A lone tryptophan sits on a strand of HypA, a bacterial nickel metallochaperone for hydrogenase maturation. Around it lies the target site: strands rich in valine and glutamate, flanked by a helix. The binder is a 119-residue nanobody, and both chains are numbered sequentially, without an antibody numbering scheme.

Target sequence: MHESAMMKNLVRQIDDVATREGAKSVVSISVWLGALSHFTPEHFVEHFREDAKGSLAEGAEVKFEVSNDTQDPKAQDAVLVAVEVSED

Starting binder: QVQLVESGGGLVQAGGSLRLSCAASGYRIIFFLMGWYRQAPGKERELVAGINSLDGSTYYADSVKGRFTISRDNAKNTVYLQMNSLKPEDTAVYYCAARLTYGSSPQYWGQGTQVTVSS

The predicted pose of the binder on its target:
Amino acid sequence: MHESAMMKNLVRQIDDVATREGAKSVVSISVWLGALSHFTPEHFVEHFREDAKGSLAEGAEVKFEVSNDTQDPKAQDAVLVAVEVSED
Amino acid sequence: QVQLVESGGGLVQAGGSLRLSCAASGYRIIFFLMGWYRQAPGKERELVAGINSLDGSTYYADSVKGRFTISRDNAKNTVYLQMNSLKPEDTAVYYCAARLTYGSSPQYWGQGTQVTVSS
Repeated sequence: MHESAMMKNLVRQIDDVATREGAKSVVSISVWLGALSHFTPEHFVEHFREDAKGSLAEGAEVKFEVSNDTQDPKAQDAVLVAVEVSED
Repeated sequence: QVQLVESGGGLVQAGGSLRLSCAASGYRIIFFLMGWYRQAPGKERELVAGINSLDGSTYYADSVKGRFTISRDNAKNTVYLQMNSLKPEDTAVYYCAARLTYGSSPQYWGQGTQVTVSS
């Protein structure tokens, strides 16, 4: 499933970044949802929680900005904007 | 609390080069959308260059294309602006900025570093 592959890649990117920074956990991620991304926040969180199990991203809060602009060049994407990490 | 700290500004002759650095410190937030803005006296702050450090894509204002290069240290939360072939028109306070949202103005700003280009 295209959404499943996208989510697995996203979690891998988050885990790689957190590991590079020497973090013990990911506290939150900030995500912009394109109008045509086929995600609602609830749907995104459901997939994210499943795929994040066993990674540093497990348990992270997901913060959203949701676009209604179908003409945005990124309208079909979910864009990772920021990650908050903890060393504790 | 996140702090963005710019460095590398100063006085330089026209035709010269400067490299600005921006380091994020304090609370551990890793921003993927960062950029440089500048404000000359009496003018509005303008976006000069931006970078998405996840995919490496960049943006440049037309006035600086071919002269300025934005880059990111992959191992650090640090963004650079290499400024070559500087002109008096580039004189401004340069601000580093970071986004927590894609579609709006940046949420975090540095204090600014002065760049002065003399003829």

Every structure and binding outcome here is computed, not measured. At the start, the binder's CDR1 loop pairs backbone to backbone with the target strand from Val81 to Val85, while CDR3 reaches the target's Trp32. Each variant is built on the current lead and compared with it.

Problem: Would you keep I29A+Y102L or drop it? Binder Ile29 rests against target Glu84. Binder Tyr102 lies on target Trp32 and Lys74, and its backbone hydrogen-bonds to Glu65.

Solution: Drop it; predicted binding suffers badly. The model cannot place this variant with confidence. Both side chains shrink, which may cost packing, but their effects cannot be separated.

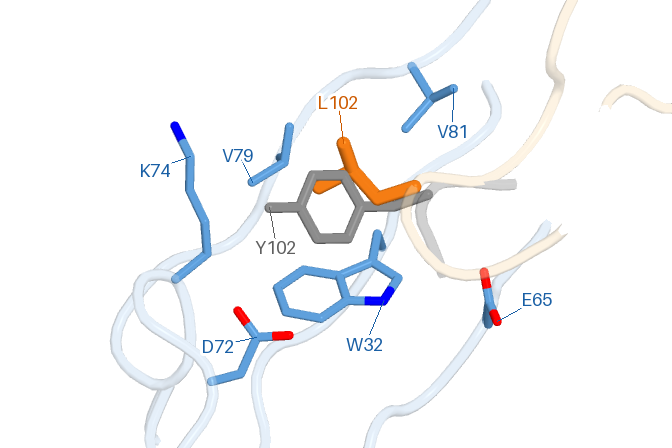
Y102L near target Trp32, Glu65 and Lys74, with the old side chain gray, the new one orange and target residues blue. Only one of the repeated predictions is pictured each time, with dashes for its possible hydrogen bonds; the text counts only contacts that most of the models share.

Problem: Is S53T+T101S bad news for predicted binding? Binder Ser53 has no stable partner on the target, and binder Thr101 leans on target Glu65.

Solution: No, good news: predicted binding rises, and this variant becomes the current lead. Thr53 still has no lasting contact, Ser101 only grazes target Glu65 and Val81, and binder Asp55 loses its salt bridge to target Lys74. The contacts do not explain the gain.

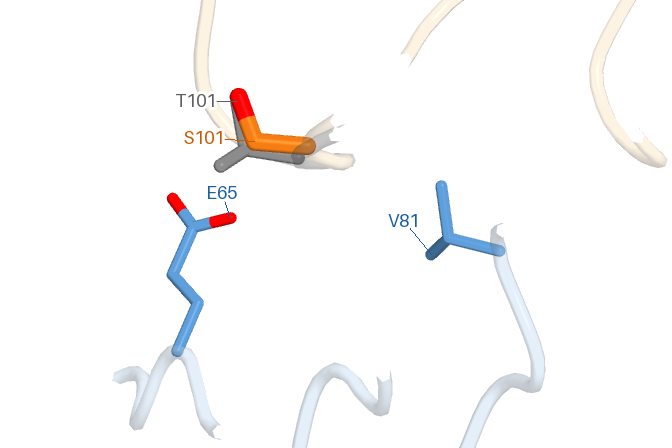
T101S beside target Glu65 and Val81.

Problem: What happens if I29M+I30S is introduced? Binder Ile29 touches target Glu84, while binder Ile30 nestles against target Val17, Glu21 and Val85 and pairs its backbone with Val83.

Solution: Predicted binding decreases. Met29 still meets Glu84 and Ser30 keeps the backbone bond, but the packing at position 30 disappears, as does binder Leu54's contact with target Gln13. Serine is probably too small and polar to fill the space between helix and strand.

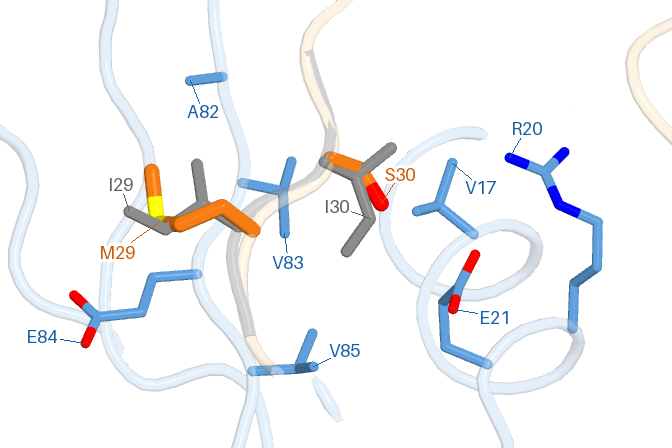
I29M and I30S near target Val17, Glu21, Glu84 and Val85.

Problem: How does R28I+I29R rate? Binder Arg28 shares a backbone hydrogen bond with target Val85, and binder Ile29 lies against target Glu84.

Solution: Very harmful, by prediction. Ile28 preserves the backbone bond. Arg29 forms a salt bridge with Glu84 but also approaches the target's positively charged Lys63. That repulsion may offset the bridge, and losing Arg28 from an acidic neighbourhood may hurt too.

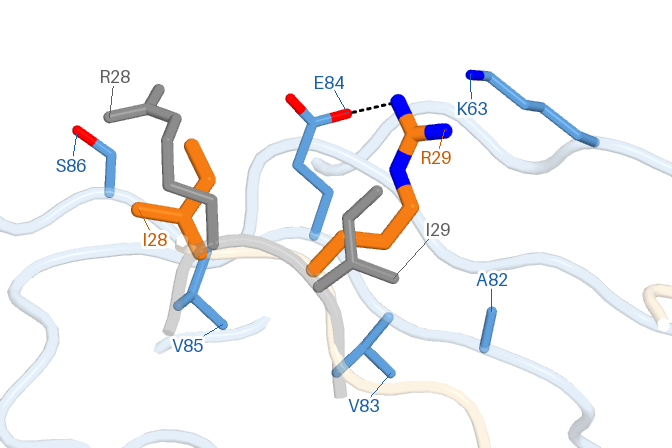
R28I and I29R near target Lys63, Glu84 and Val85.

Problem: Is I29P+F32L predicted to make a better binder? Binder Ile29 contacts target Glu84. Binder Phe32 covers target Val17 and Leu80 through Val83, with a backbone bond to Val81.

Solution: No, a far worse one in the model, which finds no reliable pose. Proline could distort the paired stretch of CDR1, and leucine offers the hydrophobic patch less surface than a ring does.

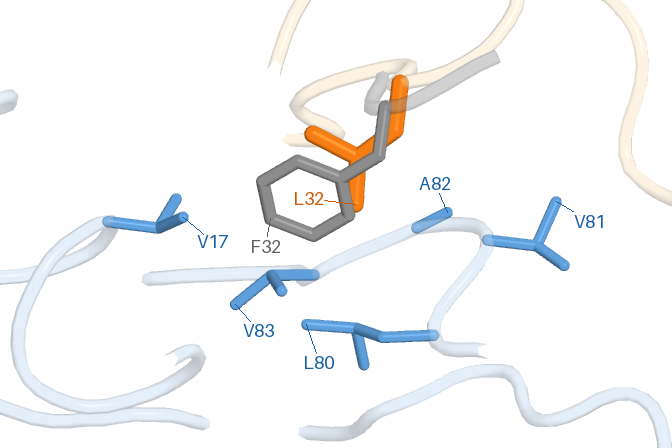
F32L by target Val17, Leu80, Val81 and Val83.

Problem: Is I29Y+R99S predicted to bind less well than the current lead? Binder Ile29 sits on target Glu84, and binder Arg99 just brushes target Val81.

Solution: No, it is predicted to bind about as well, so the lead stands. Tyr29 takes over the Glu84 contact, and Ser99 lightly touches target Val81 and Ala82. Position 29 seems to have room for a large, uncharged side chain.

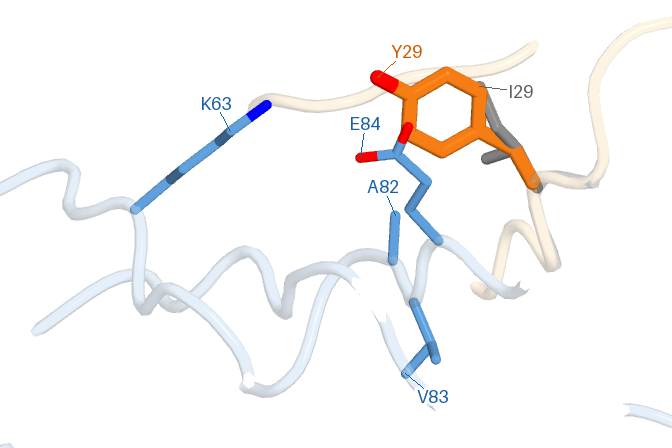
I29Y near target Lys63 and Glu84.

Problem: Would you keep L33M+Y102V or drop it? Binder Leu33 presses on target Val81, and binder Tyr102 on target Trp32 and Lys74.

Solution: Drop it; modelled binding suffers. Met33 still reaches Val81, while Val102 touches Trp32 and gains target Val79 but gives up Lys74. The shorter reach may matter, or flexible methionine may fit less snugly than leucine.

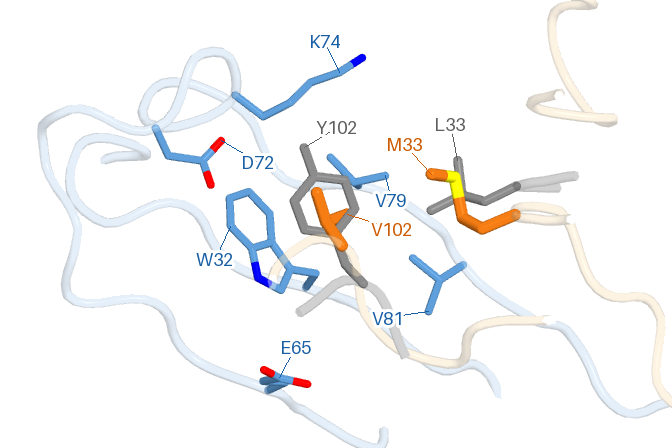
L33M and Y102V among target Trp32, Lys74, Val79 and Val81.

Problem: Is Y27K+F32Y bad news? In the current lead, binder Tyr27 skims target Glu21, and binder Phe32 spans target Val17 and Leu80 through Val83.

Solution: Yes, predicted binding suffers. Lys27 settles against target Glu84 and binder Arg28 gains a salt bridge to target Glu21, but binder Arg72 nears the like-charged target Arg20. Tyr32 keeps Leu80, Val81 and the backbone bond while losing Val17, Ala82 and Val83. Its hydroxyl is plausibly unwelcome in this greasy patch.

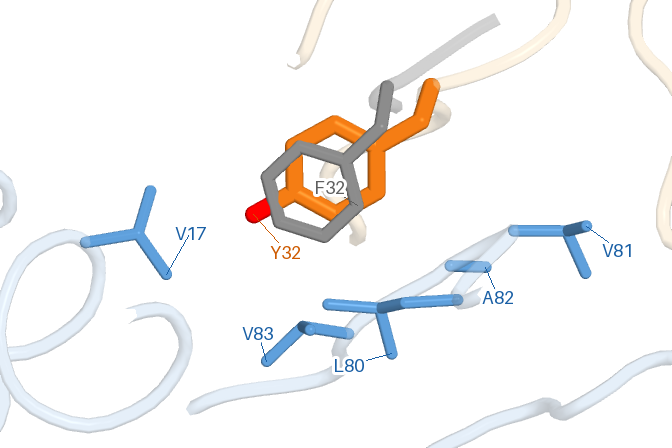
F32Y near target Val17, Leu80, Val81 and Val83.

Problem: Suppose L33F+Y102F is introduced, where binder Leu33 meets target Val81 and binder Tyr102 meets target Trp32 and Lys74. What happens?

Solution: Predicted binding decreases sharply, and no dependable pose emerges. One edit adds a bulky ring and the other removes only a hydroxyl. Crowding at position 33 is a reasonable guess, though this pair cannot establish it.

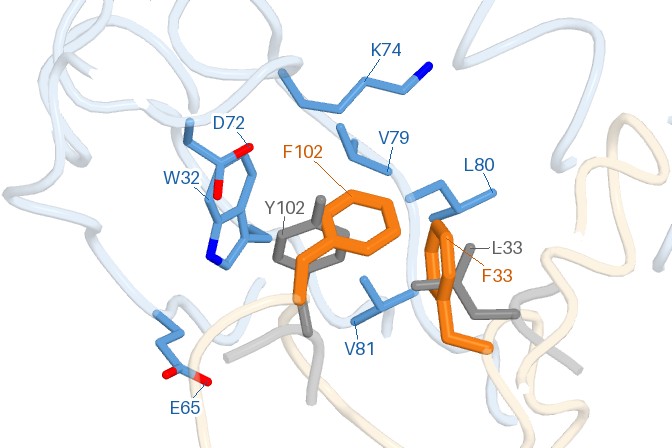
L33F and Y102F near target Trp32, Lys74 and Val81.

Problem: How would you rate R99G+L100R? Binder Arg99 grazes target Val81, and binder Leu100 lightly touches target Ser30, Val81 and Ala82.

Solution: Harmful, according to the model. Gly99 still brushes Val81 and Arg100 makes a salt bridge with target Glu65. However, binder Leu33 and Leu54 lose their hold on target Val81 and Leu80, and binder Arg72 approaches target Arg20. The new charge pair apparently fails to repay the lost packing.

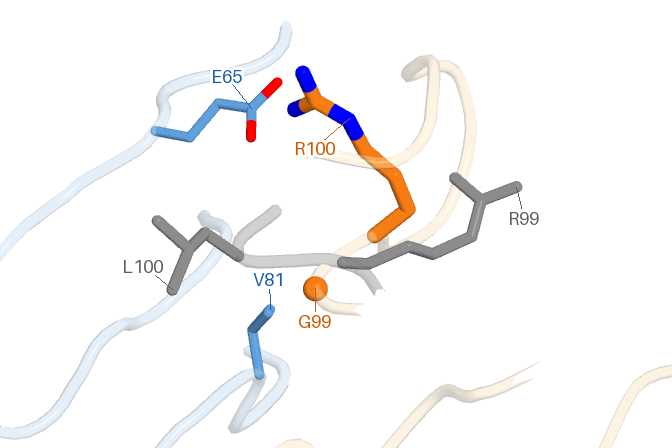
R99G and L100R near target Glu65 and Val81, with the old binder laid onto the new pose.

Problem: Is R28L+L54D expected to improve the binder? Binder Arg28 is backbone-bonded to target Val85, and binder Leu54 rests on target Gln13 and Leu80.

Solution: No, it is predicted to be far worse. Leu28 keeps the bond and packs against Val85, Asp54 hydrogen-bonds to Gln13, and binder Asp55 regains its salt bridge to target Lys74. Yet position 54 no longer covers Leu80, and both edits make the binder more negative against an acidic target. Either could explain the drop.

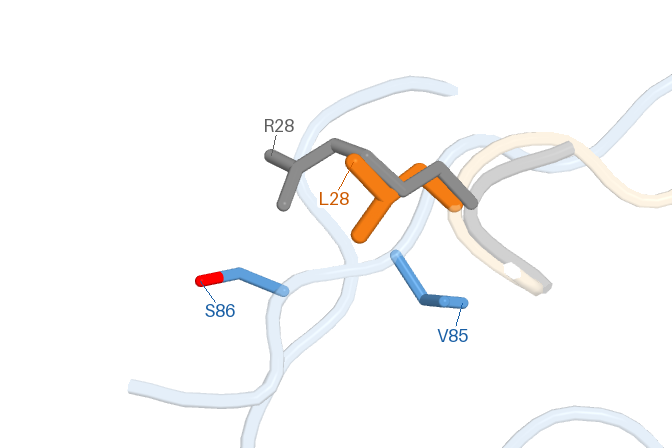
R28L beside target Val85 and Ser86.

Problem: Is R28N+L100R expected to bind less well than the current lead? Binder Arg28 pairs with the backbone of target Val85, and binder Leu100 skims target Ser30, Val81 and Ala82.

Solution: Yes, far less well in the prediction, with no trustworthy pose. Each replacement of Arg28 has come with a large drop, suggesting its charge or length matters. Arg100 has also appeared in a variant predicted to be weaker, so the blame stays uncertain.

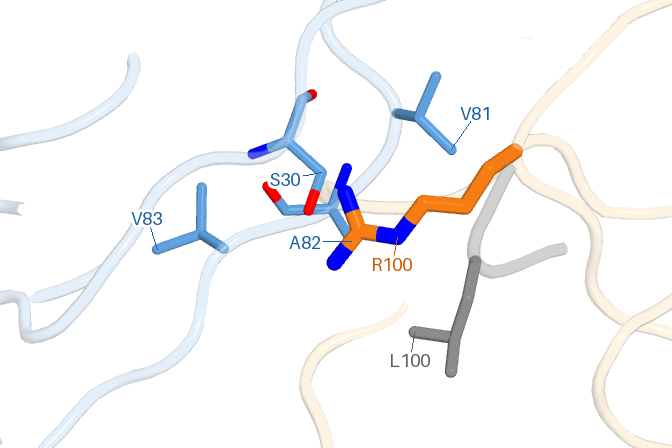
L100R near target Ser30, Val81 and Ala82, with the variant laid onto the earlier design's pose.

Problem: Would you keep L100M+Y102T or drop it? Binder Leu100 makes only glancing contact around target Ala82, while binder Tyr102 lies against target Trp32 and Lys74.

Solution: Either way; predicted binding hardly shifts, and the lead is unchanged. Met100 packs against Ala82. Thr102 touches Trp32 and target Val79 and hydrogen-bonds to target Asp72, and binder Ser101 gains a hydrogen bond to Trp32. These additions may make up for the missing ring.

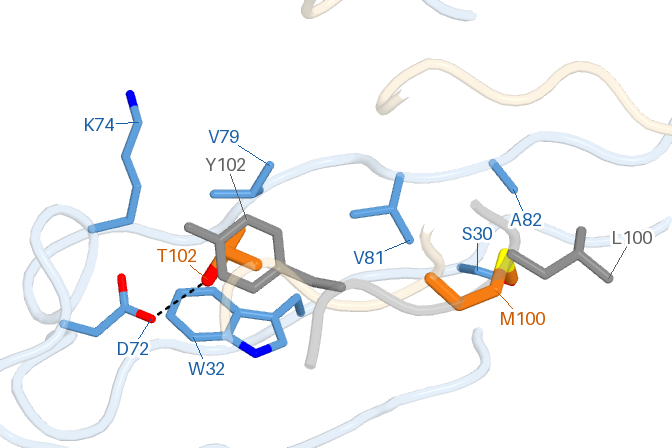
L100M and Y102T near target Trp32, Asp72, Val79 and Ala82.

Problem: Is L100T+Y102F bad news? Again, binder Leu100 grazes target Ser30, Val81 and Ala82, and binder Tyr102 contacts target Trp32 and Lys74.

Solution: No, good news: computed binding rises, making this the current lead. Thr100 sits against Ala82. Phe102 retains Trp32 and Lys74, adds target Val79 and Val81, and makes a backbone hydrogen bond to target Glu65. Closer hydrophobic packing probably helps, though neither edit earns the credit alone. The result also points toward L33F as the trouble in L33F+Y102F.

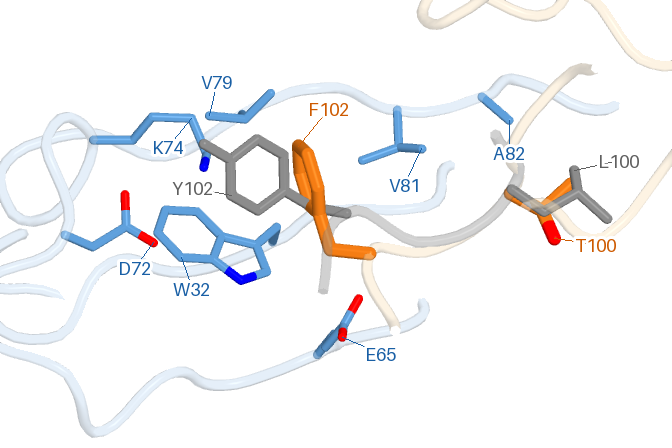
L100T and Y102F among target Trp32, Lys74, Val79, Val81 and Ala82.

Problem: What happens with F32N+L33P? Binder Phe32 fills the patch around target Val17 and Leu80 through Val83, and binder Leu33 contacts target Val81.

Solution: Predicted binding decreases and the pose shifts. Pro33 still meets Val81, but Asn32 only skims the strand, and the backbone bonds to target Val81, Val83 and Val85 are lost. Binder Phe31 moves onto target Val17 and Glu21, which seems a poor substitute for strand pairing.

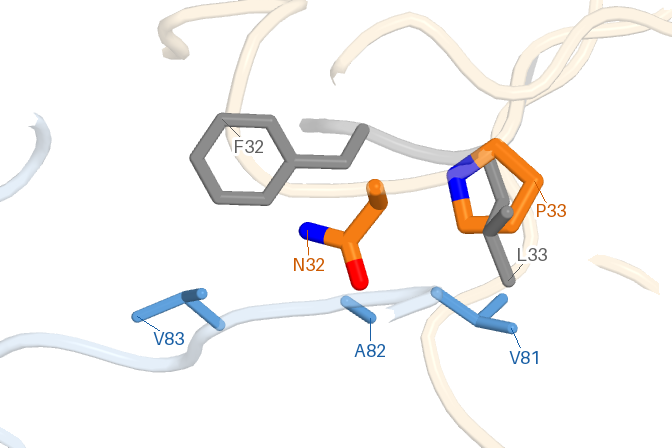
F32N and L33P near target Val81, Ala82 and Val83, with the old binder laid onto the new pose.

Problem: How does L33P+S105G rate? Binder Leu33 leans on target Val81, and binder Ser105 has no regular target contact.

Solution: Harmful, the model suggests. Pro33 keeps touching Val81 and Gly105 stays clear of the target, but binder Phe102 loses target Lys74. Proline's rigidity or glycine's flexibility may unsettle the loops.

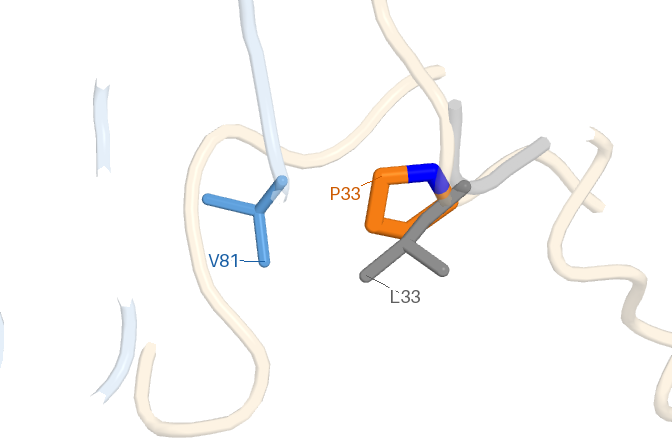
L33P beside target Val81.

Problem: Is F32N+S105G predicted to make a better binder? Binder Phe32 packs from target Val17 across to Val83, while binder Ser105 makes no steady contact.

Solution: No, a much worse one by prediction, and the model settles on no convincing pose. A small polar amide is probably poor cover for the hydrophobic patch, though Gly105 may contribute.

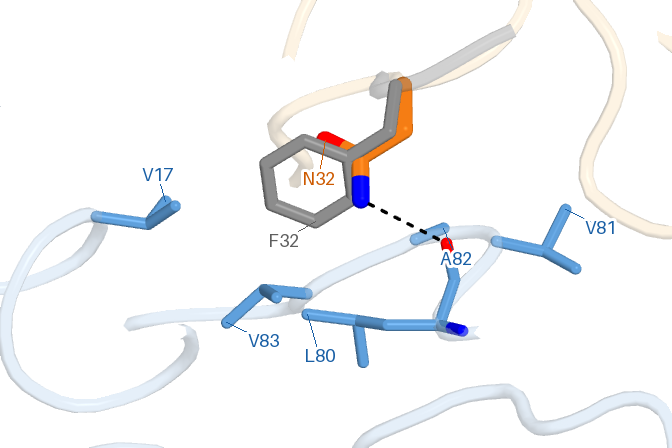
F32N near target Val17, Leu80, Val81 and Val83.

Problem: Is F32N+R99L predicted to bind less well than the current lead? Binder Phe32 covers target Val17 and Leu80 through Val83, and binder Arg99 brushes target Val81 and Ala82.

Solution: Yes, much less well in the model, and the pose moves. Asn32 touches Leu80 and hydrogen-bonds to the backbones of Leu80 and Val81, while Leu99 has no lasting contact. Binder Leu33, Thr100 and Phe102 lose target Val81, Ala82 and Trp32, respectively. Polar bonds apparently cannot replace the ring's packing.

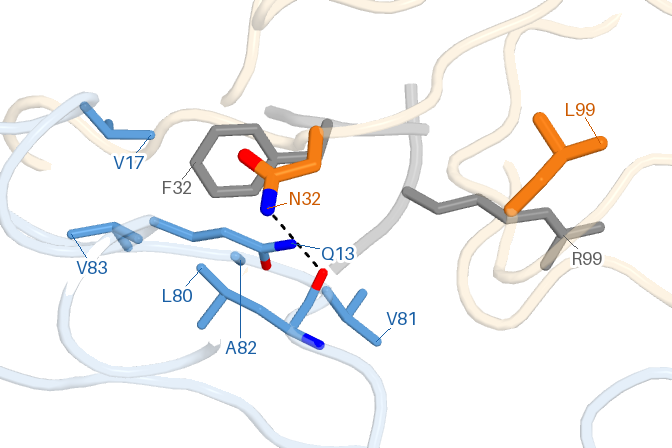
F32N and R99L near target Val17, Leu80, Val81 and Ala82.

The best design overall carries S53T+L100T+T101S+Y102F. It is predicted to bind better than the start, with moderate confidence in its interface.

Final binder: QVQLVESGGGLVQAGGSLRLSCAASGYRIIFFLMGWYRQAPGKERELVAGINTLDGSTYYADSVKGRFTISRDNAKNTVYLQMNSLKPEDTAVYYCAARTSFGSSPQYWGQGTQVTVSS

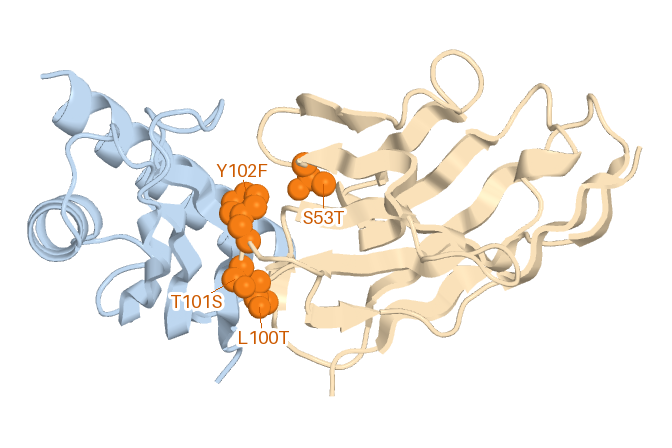
The final complex, with the target pale blue, the binder pale orange and side chains that differ from the start as orange spheres.

For this target, the predictions favor a CDR1 backbone paired with target Val81, Val83 and Val85, supported by hydrophobic side chains: binder Ile30 between helix and strand, Phe32 over target Val17 and Leu80 through Val83, and Leu33 on target Val81. They also favor keeping binder Arg28, and Leu54 on target Leu80. In CDR3, the preferred pair is compact Thr100 against target Ala82 with Phe102 across target Trp32, Lys74, Val79 and Val81, although methionine with threonine is tolerated there.

The predictions weigh against polar or smaller residues at binder positions 30 and 32, proline in CDR1, a ring at 33, aspartate at 54, and arginine at 29 or 100. Because every edit comes paired with another, these preferences are inferences. Their common thread is that new salt bridges do not rescue predicted binding when hydrophobic packing is lost.